# Designing a minibinder against a Thermoprotei transcriptional repressor

The binder covers a patch of this Thermoprotei transcriptional repressor where helices meet short strands. Aromatic and aliphatic side chains fill the middle, and charged ones line the rim.

Target sequence: MEQSEYKKIIDVLKRKGHKITPQRLEIIRVILTERYKHPSLDEILNKVRQRVETVSFSTLYSTIMMLEELNMLKTFEHGGRMRVEADTSPHINIIDTETGKVIDLYDEKLIKEIINKIRSKIGKDVNKLMVNVIVY

Starting binder, 81 residues: GLIEQVRETYEEIARLAEQAGTHRARILESMAKTILEQAEKTESAGPSSGLTEEQKRAKLENALKEAEGLLAISRDIVAAQ

A model of the two together, with the target as the first chain:
């Protein structure tokens, strides 16, 4: 579960030559623990600071960029806030602007249909996509 | 004052993000906006907050330092284009 994926991420970062600091460890832990809530960057930092008070926005930025480069998370904008999607399994994010909630729709068949139609429309090899559906 | 400097720093980061037009620059803008909002909350905090004027100043000084750190990254992004 969380511990296994956490260790895998840490091992990848070490192999890529990144320094593993207590600040980065806590950022990664919070991102994984809260991943199904699609937390905003400020929500992540607030929760991280509960255990490691000294974490800076610059450290959060560098950690987010590092994980995004490794395809271990994506960021997306909702409600004027940048949010984190750390669930890499195929799914659709339903963004409800009235409640501010993001709901995950896991439908591999629908995603395959979306990919196939996009391939057909643009004539491009599309094997992975992030689908955000905004509802009112 | 300190809050005005934080606001000016955020505005420059936002301007650079618009100029850069990149996802990375928009992340820095979002973070700078959060810093400014927290700084505005600190500036307007009343006696019930439990913050002394010295604690407020220290928080605002830290906010400015953090915003300036993000500004440096924003400038690097634009310079790399």
């Amino acid at each position: 579960m969380e511990q296994s994926e956490y260790k895998k991420i840490i091992d990848v970062l070490k192999r890529k030559g990144h320094k593993i600091t207590p600040q980065r460890l806590e950022i990664i832990r919070v991102i994984l623990t809260e991943r199904y809530k699609h937390p905003s960057l400020d929500e992540i930092l607030n929760k991280v600071r509960q255990r490691v008070e000294t974490v800076s926005f610059s450290t959060l930025y560098s950690t987010i960029m590092m994980l995004e480069e490794l395809n271990m998370l994506k960021t997306f904008e909702h409600g004027g806030r940048m949010r984190v999607e750390a669930d890499t399994s195929p799914h659709i994010n339903i963004i409800d602007t009235e409640t501010g909630k993001v709901i995950d729709l896991y439908d591999e068949k629908l995603i395959k249909e979306i990919i196939n139609k996009i391939r057909s429309k643009i004539g491009k090899d599309v094997n992975k996509l992030m689908v955000n559906v905004i509802v009112y | 004052g300190l809050i005005e400097q934080v606001r000016e720093t955020y505005e420059e980061i936002a301007r650079l993000a618009e100029q850069a037009g990149t996802h990375r620059a928009r992340i820095l803008e979002s973070m700078a906006k959060t810093i400014l909002e927290q700084a505005e909350k600190t500036e307007s905090a009343g006696p019930s907050s439990g913050l002394t004027e010295e604690q407020k100043r220290a928080k605002l000084e830290n906010a400015l330092k953090e915003a300036e750190g993000l500004l440096a990254i924003s400038r690097d992004i634009v310079a790399a284009q």

Binder helix 2 lies across target Phe57, Tyr61 and Met82, while helix 3 meets target Arg49, Ser56, Phe57 and Tyr61. All structures and outcomes here are computed, and none has been tested experimentally. Each variant makes replacements in the parent, the best binder so far, and is compared with it.

## 1. His23Asn, Ile27Ala, Glu66Lys

The modelled interface deteriorates sharply, and no reliable pose emerges. In the parent, His23 hydrogen-bonds to target Glu68 and Thr75, Ile27 rests against target Tyr61, Met65, Thr75 and Met82, and Glu66 pairs with target Arg49. Lost hydrophobic bulk and a reversed charge are both plausible causes.

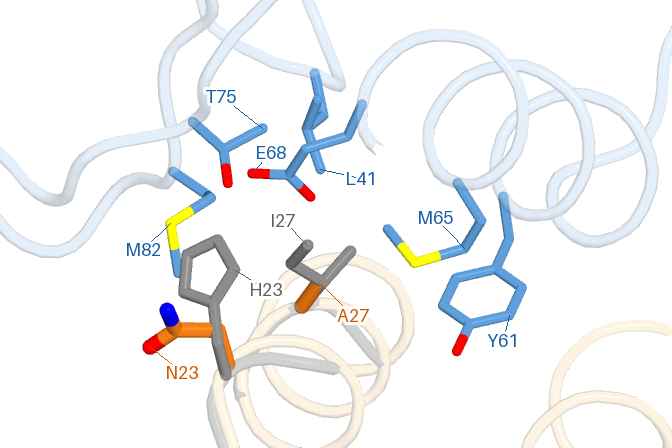
Ile27Ala and His23Asn, overlaid on the parent's pose near target Tyr61, Glu68 and Thr75, with old side chains gray, new ones orange and target residues blue. These views use one predicted model apiece and draw its polar contacts as dashes; a bond that most other predictions lack is treated as absent in the text.

## 2. Thr34Phe, Glu37Tyr

Predicted affinity is lower. Phe34 touches target Asp42 and Phe57 just as threonine does, so its ring finds no new partner. Tyr37 gives up the salt bridge to target Arg81 and gains nothing lasting, which may explain the decline.

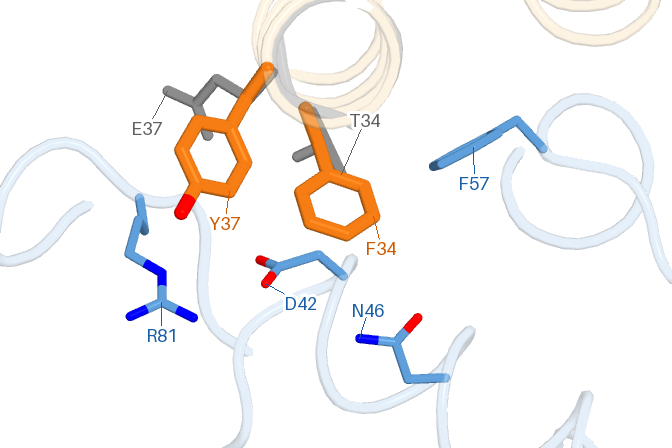
Thr34Phe and Glu37Tyr beside target Asp42, Phe57 and Arg81.

## 3. Gln38Glu, Asn62Phe, Glu66Asp

This variant outperforms the parent in silico and succeeds it. Phe62 lies against target Thr54 and Ser56, where asparagine had no stable partner. The shorter Asp66 loses target Arg49 but keeps its hydrogen bond to the Phe57 backbone and adds bonds to the backbone and side chain of Ser58. A carboxylate suits the start of a helix, where backbone NH groups are exposed. Position 38, previously grazing the target, makes no steady contact.

The pose also shifts: binder His23 moves from target Thr75 to Glu77, and binder Arg24 pairs with target Glu68. No single replacement can take the credit.

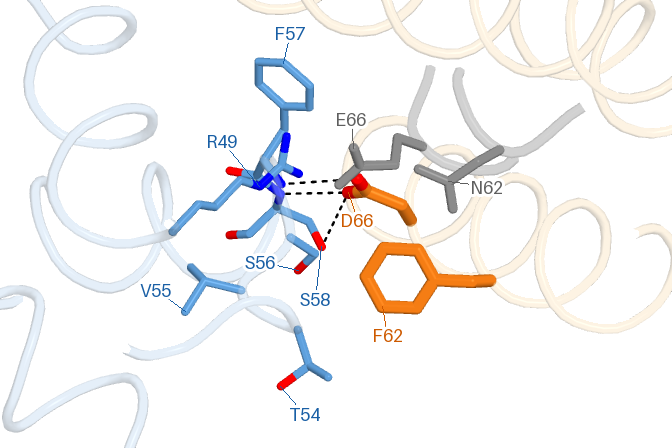
Glu66Asp and Asn62Phe near target Thr54, Ser56, Phe57 and Ser58.

## 4. His23Arg, Met31Leu, Phe62Leu

Predicted affinity is much lower. Arg23 trades target Glu77 for Glu68 and Thr75, and Leu31 keeps methionine's hydrophobic partners while adding target Leu60. However, Leu62 loses target Thr54 and Ser56, and in the shifted pose binder Asp66 loses its bond to the target Phe57 backbone. Losses on helix 3 may outweigh the gains.

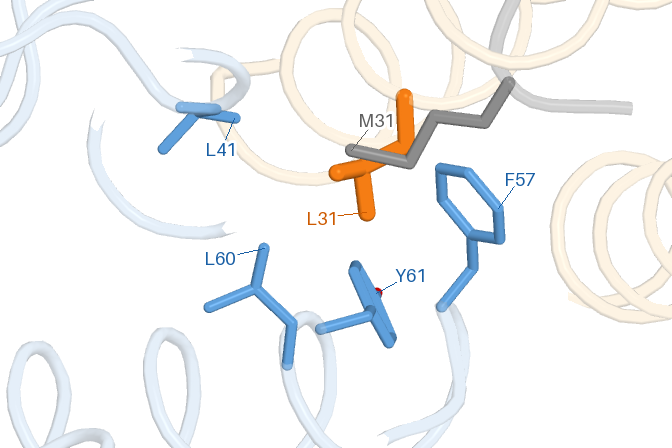
Met31Leu among target Leu41, Phe57, Leu60 and Tyr61.

## 5. Arg24Trp, Ile73Phe

These replacements are predicted to be very harmful, leaving the binder's placement uncertain. Tryptophan cannot reproduce Arg24's salt bridge to target Glu68, and phenylalanine may be too bulky where Ile73 meets target Tyr61.

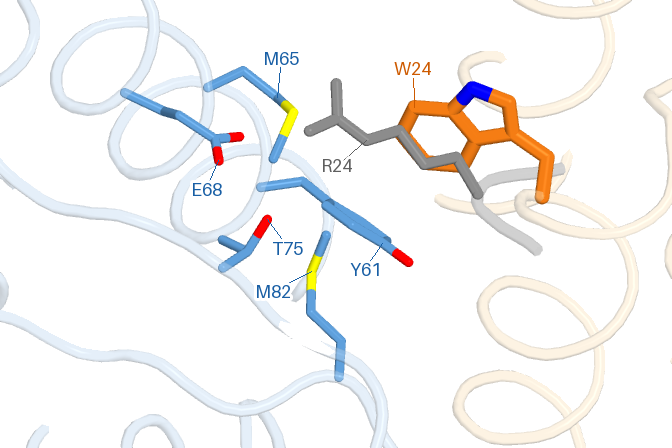
Arg24Trp near target Tyr61, Met65 and Glu68.

## 6. His23Lys, Arg24Phe, Met31Ile

The variant badly underperforms in silico and yields no dependable pose. It changes His23's hydrogen bond partner for target Glu77 to a longer, flexible chain and removes the charge facing target Glu68. Branched isoleucine may also fit poorly where Met31 settles among target Leu41, Phe57 and Tyr61.

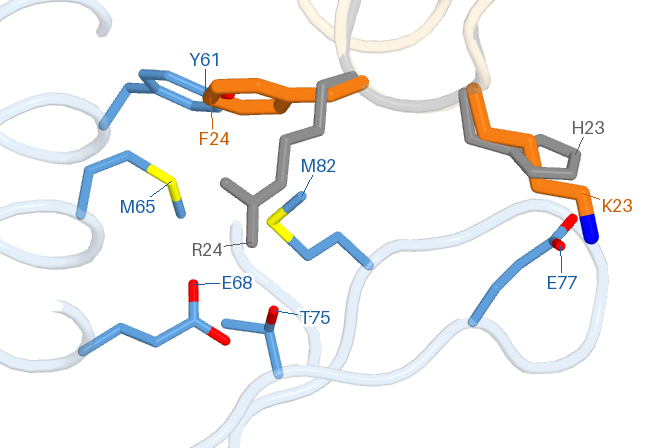
Arg24Phe and His23Lys, overlaid on the parent's pose near target Met65, Glu68 and Glu77.

## 7. Leu70Ile, Ile73Asp

This pair is predicted to weaken binding greatly. The partners stay the same: target Phe57 and Ser58 for position 70, and target Tyr61 for position 73. Contacts alone therefore do not explain the result, although a carboxylate pressed against an aromatic ring probably pays for shedding its water.

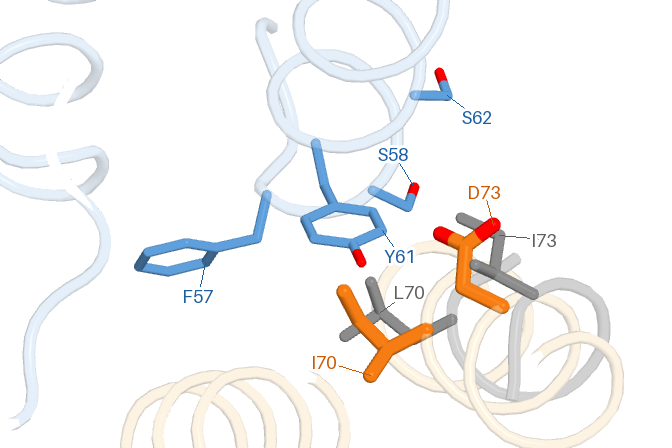
Leu70Ile and Ile73Asp beside target Phe57, Ser58 and Tyr61.

## 8. Leu28Ala, Ser30Leu

The modelled interface improves, and this variant becomes the parent. Ala28 still touches target Tyr61 despite its smaller size. Ser30 had no steady contact in the outgoing parent, whereas Leu30 lies against target Glu77 and Met82, plausibly extending the nonpolar contact over the strands. Binder His23 regains hydrogen bonds to target Thr75, while binder Arg24 loses its salt bridge.

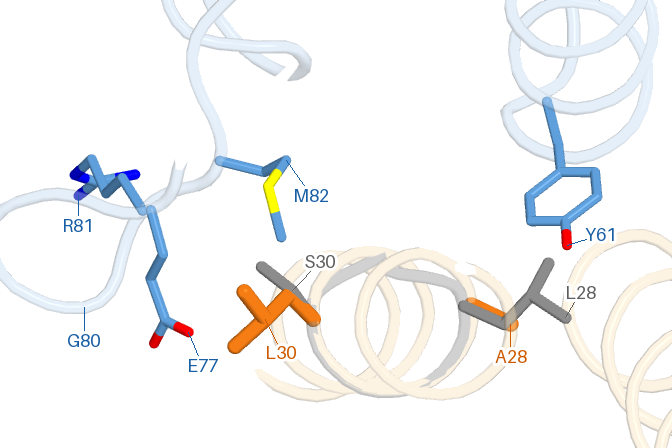
Ser30Leu and Leu28Ala near target Tyr61, Glu77 and Met82, with the old binder overlaid on the new pose.

## 9. Ile35Phe, Glu38His

Predicted affinity is far lower. Phe35 keeps target Phe57 and also reaches target Leu45. In the current parent, however, Glu38 forms a salt bridge with target Arg49, and histidine makes no lasting contact. That loss may matter, as may the larger ring disturbing nearby packing.

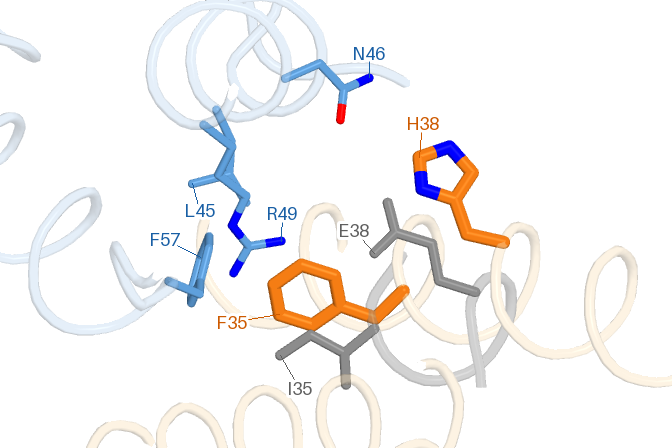
Ile35Phe and Glu38His near target Leu45, Arg49 and Phe57.

## 10. Ala28Arg, Met31Lys, Phe62His

Here the modelled interface deteriorates severely, with no trustworthy pose. Lysine would bring a charge into Met31's hydrophobic site among target Leu41, Phe57, Leu60 and Tyr61, a likely penalty. Arg28 could crowd target Tyr61, and His62 offers target Thr54 and Ser56 a smaller, more polar ring.

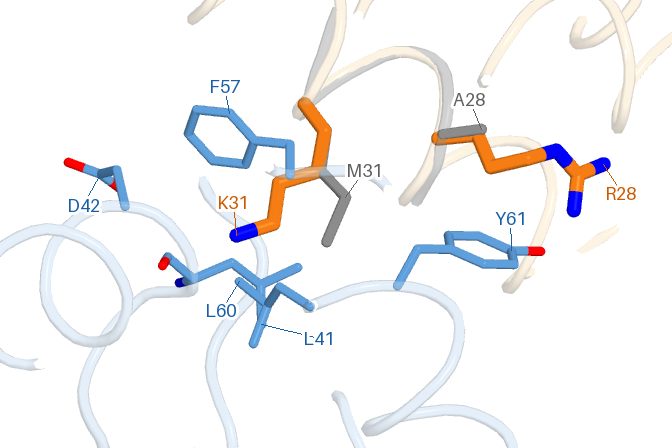
Met31Lys and Ala28Arg, overlaid on the parent's pose near target Leu41, Phe57, Leu60 and Tyr61.

## 11. Ile27Leu, Phe62Leu

The combination is predicted to be strongly harmful. Leu27 keeps target Tyr61 and Met82 and exchanges Thr75 for Leu41 and Met65. Leu62 leaves target Thr54 and Ser56 and merely brushes Arg49. As in variant 4, binder Asp66 also loses target Ser56, suggesting that the phenyl ring helps seat helix 3.

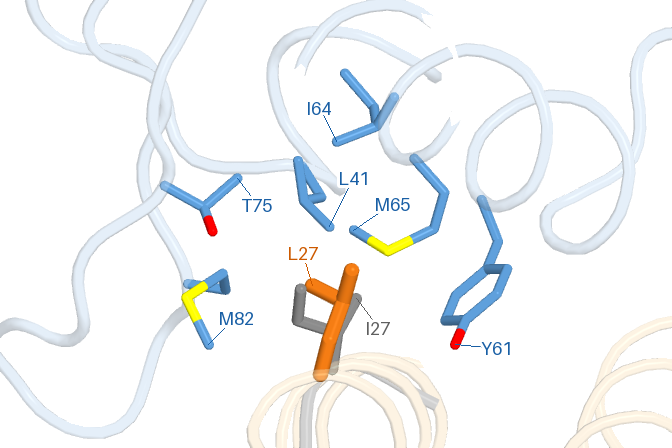
Ile27Leu among target Leu41, Tyr61, Met65, Thr75 and Met82.

## 12. Leu30Ser, Ile35Tyr

In silico, this variant greatly underperforms, and its pose is unresolved. Serine removes the leucine covering target Glu77 and Met82, while tyrosine adds bulk where Ile35 meets target Phe57. Earlier parents dock with Ser30, which casts suspicion on Tyr35, although they also carry Leu28.

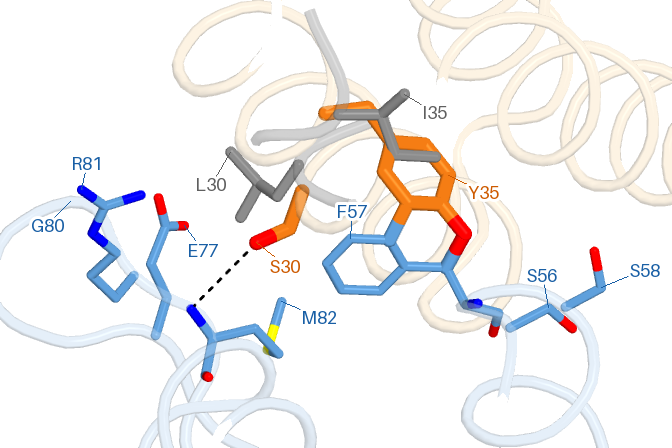
Leu30Ser and Ile35Tyr near target Phe57, Glu77 and Met82.

## 13. Ile35Met, Leu70Ile

These conservative changes are predicted to weaken binding substantially. Met35 retains target Phe57. Ile70 also touches it but loses leucine's contacts with target Ser58 and Tyr61, and binder Phe62 slips off target Ser56. Side-chain shape seems to matter here as well as hydrophobicity.

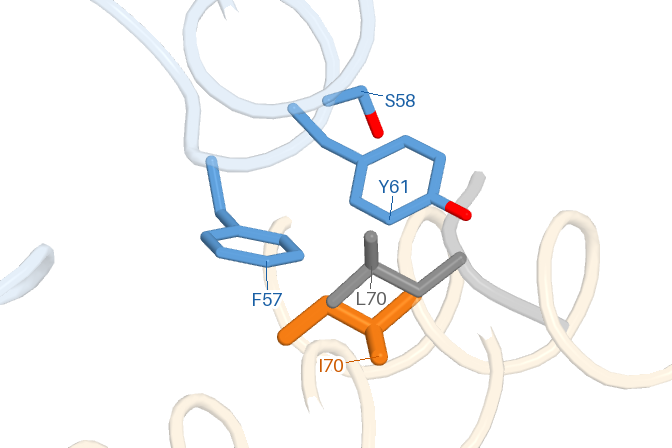
Leu70Ile beside target Phe57, Ser58 and Tyr61.

## 14. Glu38Thr, Gly69Tyr, Ile77Thr

The modelled interface deteriorates markedly. Thr38 loses the salt bridge to target Arg49, and binder position 77 loses its faint contact with target Tyr61. Tyr69 leans on target Ser58, which glycine only grazes, but binder Leu70 loses target Phe57 and Ser58. The ring may simply displace existing packing.

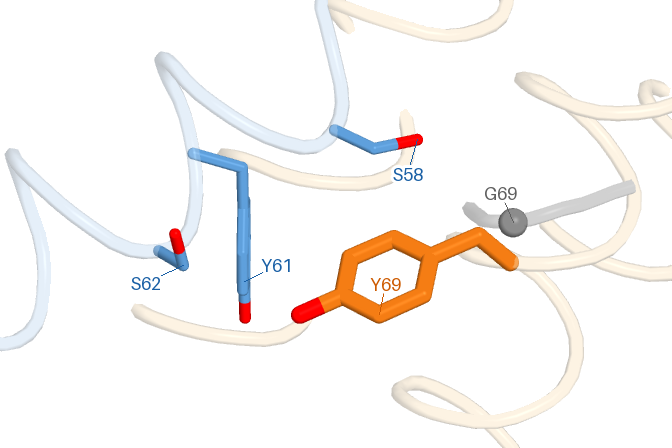
Gly69Tyr near target Ser58 and Tyr61.

## 15. Leu30Val, Phe62Tyr, Asp66Glu

Predicted affinity is lower. Val30 keeps target Met82 and trades Glu77 for Arg81. Tyr62 leaves target Thr54 and Ser56 to hydrogen-bond with Arg49. Glu66 also pairs with that arginine but gives up the hydrogen bonds to target Ser58. Reaching the arginine apparently does not repay the combined losses.

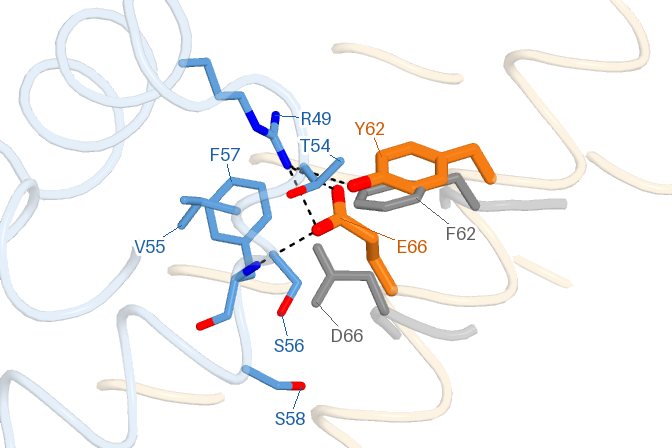
Asp66Glu and Phe62Tyr near target Arg49, Thr54, Ser56 and Ser58.

## 16. Ile27Glu, Gly69Ser

The variant underperforms in silico by a wide margin. Glu27 hydrogen-bonds to target Tyr61 and Thr75, but puts a negative charge near target Glu68 in a site that isoleucine fills with hydrocarbon. Binder His23 also loses its packing against target Thr75 and Met82. Ser69, like glycine, only skims target Ser58, so the charge is the likelier cause.

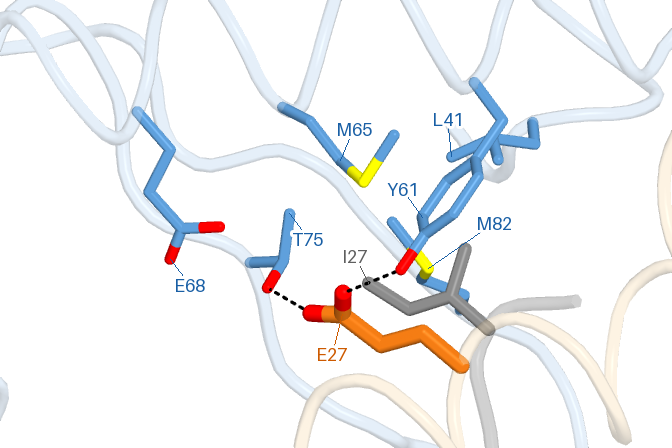
Ile27Glu among target Tyr61, Glu68, Thr75 and Met82.

## 17. Glu38Arg, Phe62Leu, Ile73Met

Together these are predicted to be highly harmful. Arg38 abandons target Arg49 for a salt bridge with Asp42 and a hydrogen bond to Asn46. Met73 keeps target Tyr61 and adds Ser58. Leu62 moves to target Arg49, while binder Asp66 pairs with that arginine and loses target Ser56 and the Ser58 backbone. Once more, a loosened helix 3 may outweigh new contacts.

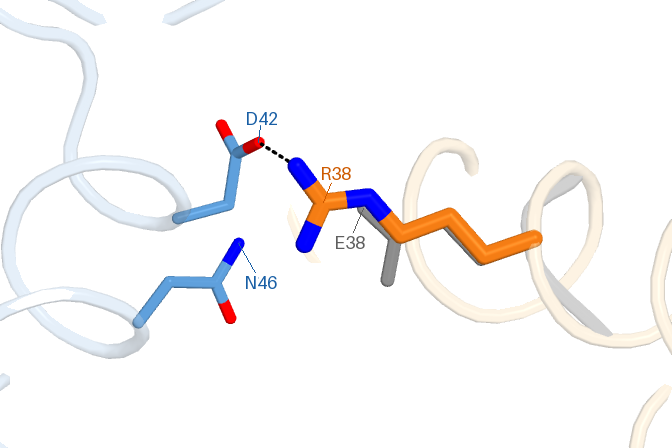
Glu38Arg near target Asp42 and Asn46, with the old binder overlaid on the new pose.

## 18. Lys33Arg, Thr34Ser

This pair is predicted to strengthen binding and is kept. Lys33 has no stable partner, whereas Arg33 hydrogen-bonds to the backbone of target Gly80. Ser34 keeps threonine's contact with target Phe57 and adds a hydrogen bond to Asp42. These bonds, with a new backbone bond from binder Asp66 to target Ser58, seem to offset the costs. Arg33 approaches target Arg81, binder Glu37 approaches target Asp42, and binder Leu70 loses target Phe57 and Ser58.

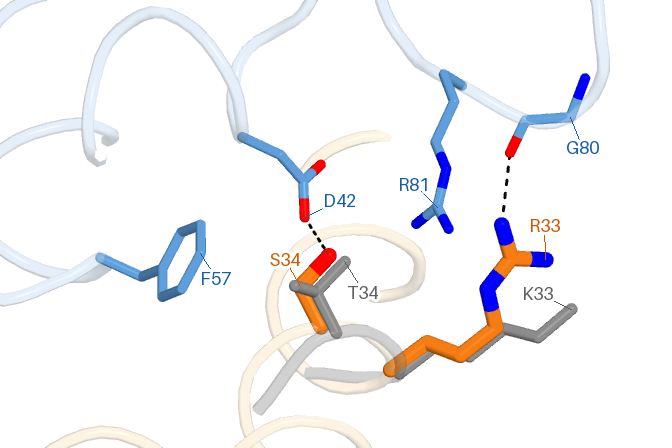
Thr34Ser and Lys33Arg near target Asp42, Phe57, Gly80 and Arg81.

## What this target wants from a binder

Variant 18 is the best design overall, with a confidently modelled interface and much higher predicted affinity than the start. It carries Leu28Ala, Ser30Leu, Lys33Arg, Thr34Ser, Gln38Glu, Asn62Phe and Glu66Asp.

Final binder: GLIEQVRETYEEIARLAEQAGTHRARIAELMARSILEEAEKTESAGPSSGLTEEQKRAKLEFALKDAEGLLAISRDIVAAQ

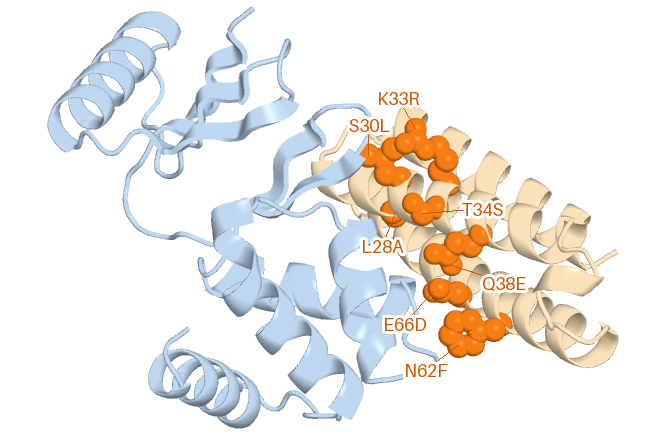
The final complex, with the target pale blue, the binder pale orange and side chains that differ from the start as orange spheres.

Because replacements come in groups, each positional preference is an inference. The predictions favor a hydrophobic center, with binder Ile27, Leu30, Met31, Ile35, Leu70 and Ile73 covering target Phe57, Tyr61 and Met82. Alanine suffices at binder position 28. On helix 3, they favor Phe62 against target Thr54 and Ser56, and the short carboxylate of Asp66 bonding to target Phe57 and Ser58.

Around the rim, they favor matched polar groups. Binder His23, Arg33 and Ser34 hydrogen-bond to target Thr75, Gly80 and Asp42, respectively, while binder Arg26, Glu37 and Glu38 pair with target Glu77, Arg81 and Arg49.

The predictions argue against charges at binder positions 27, 31 and 73, aromatic rings at 24, 34, 35, 69 and 73, and giving up Phe62 or Glu38. Even exchanges between leucine and isoleucine call for caution, since the modelled center appears sensitive to shape.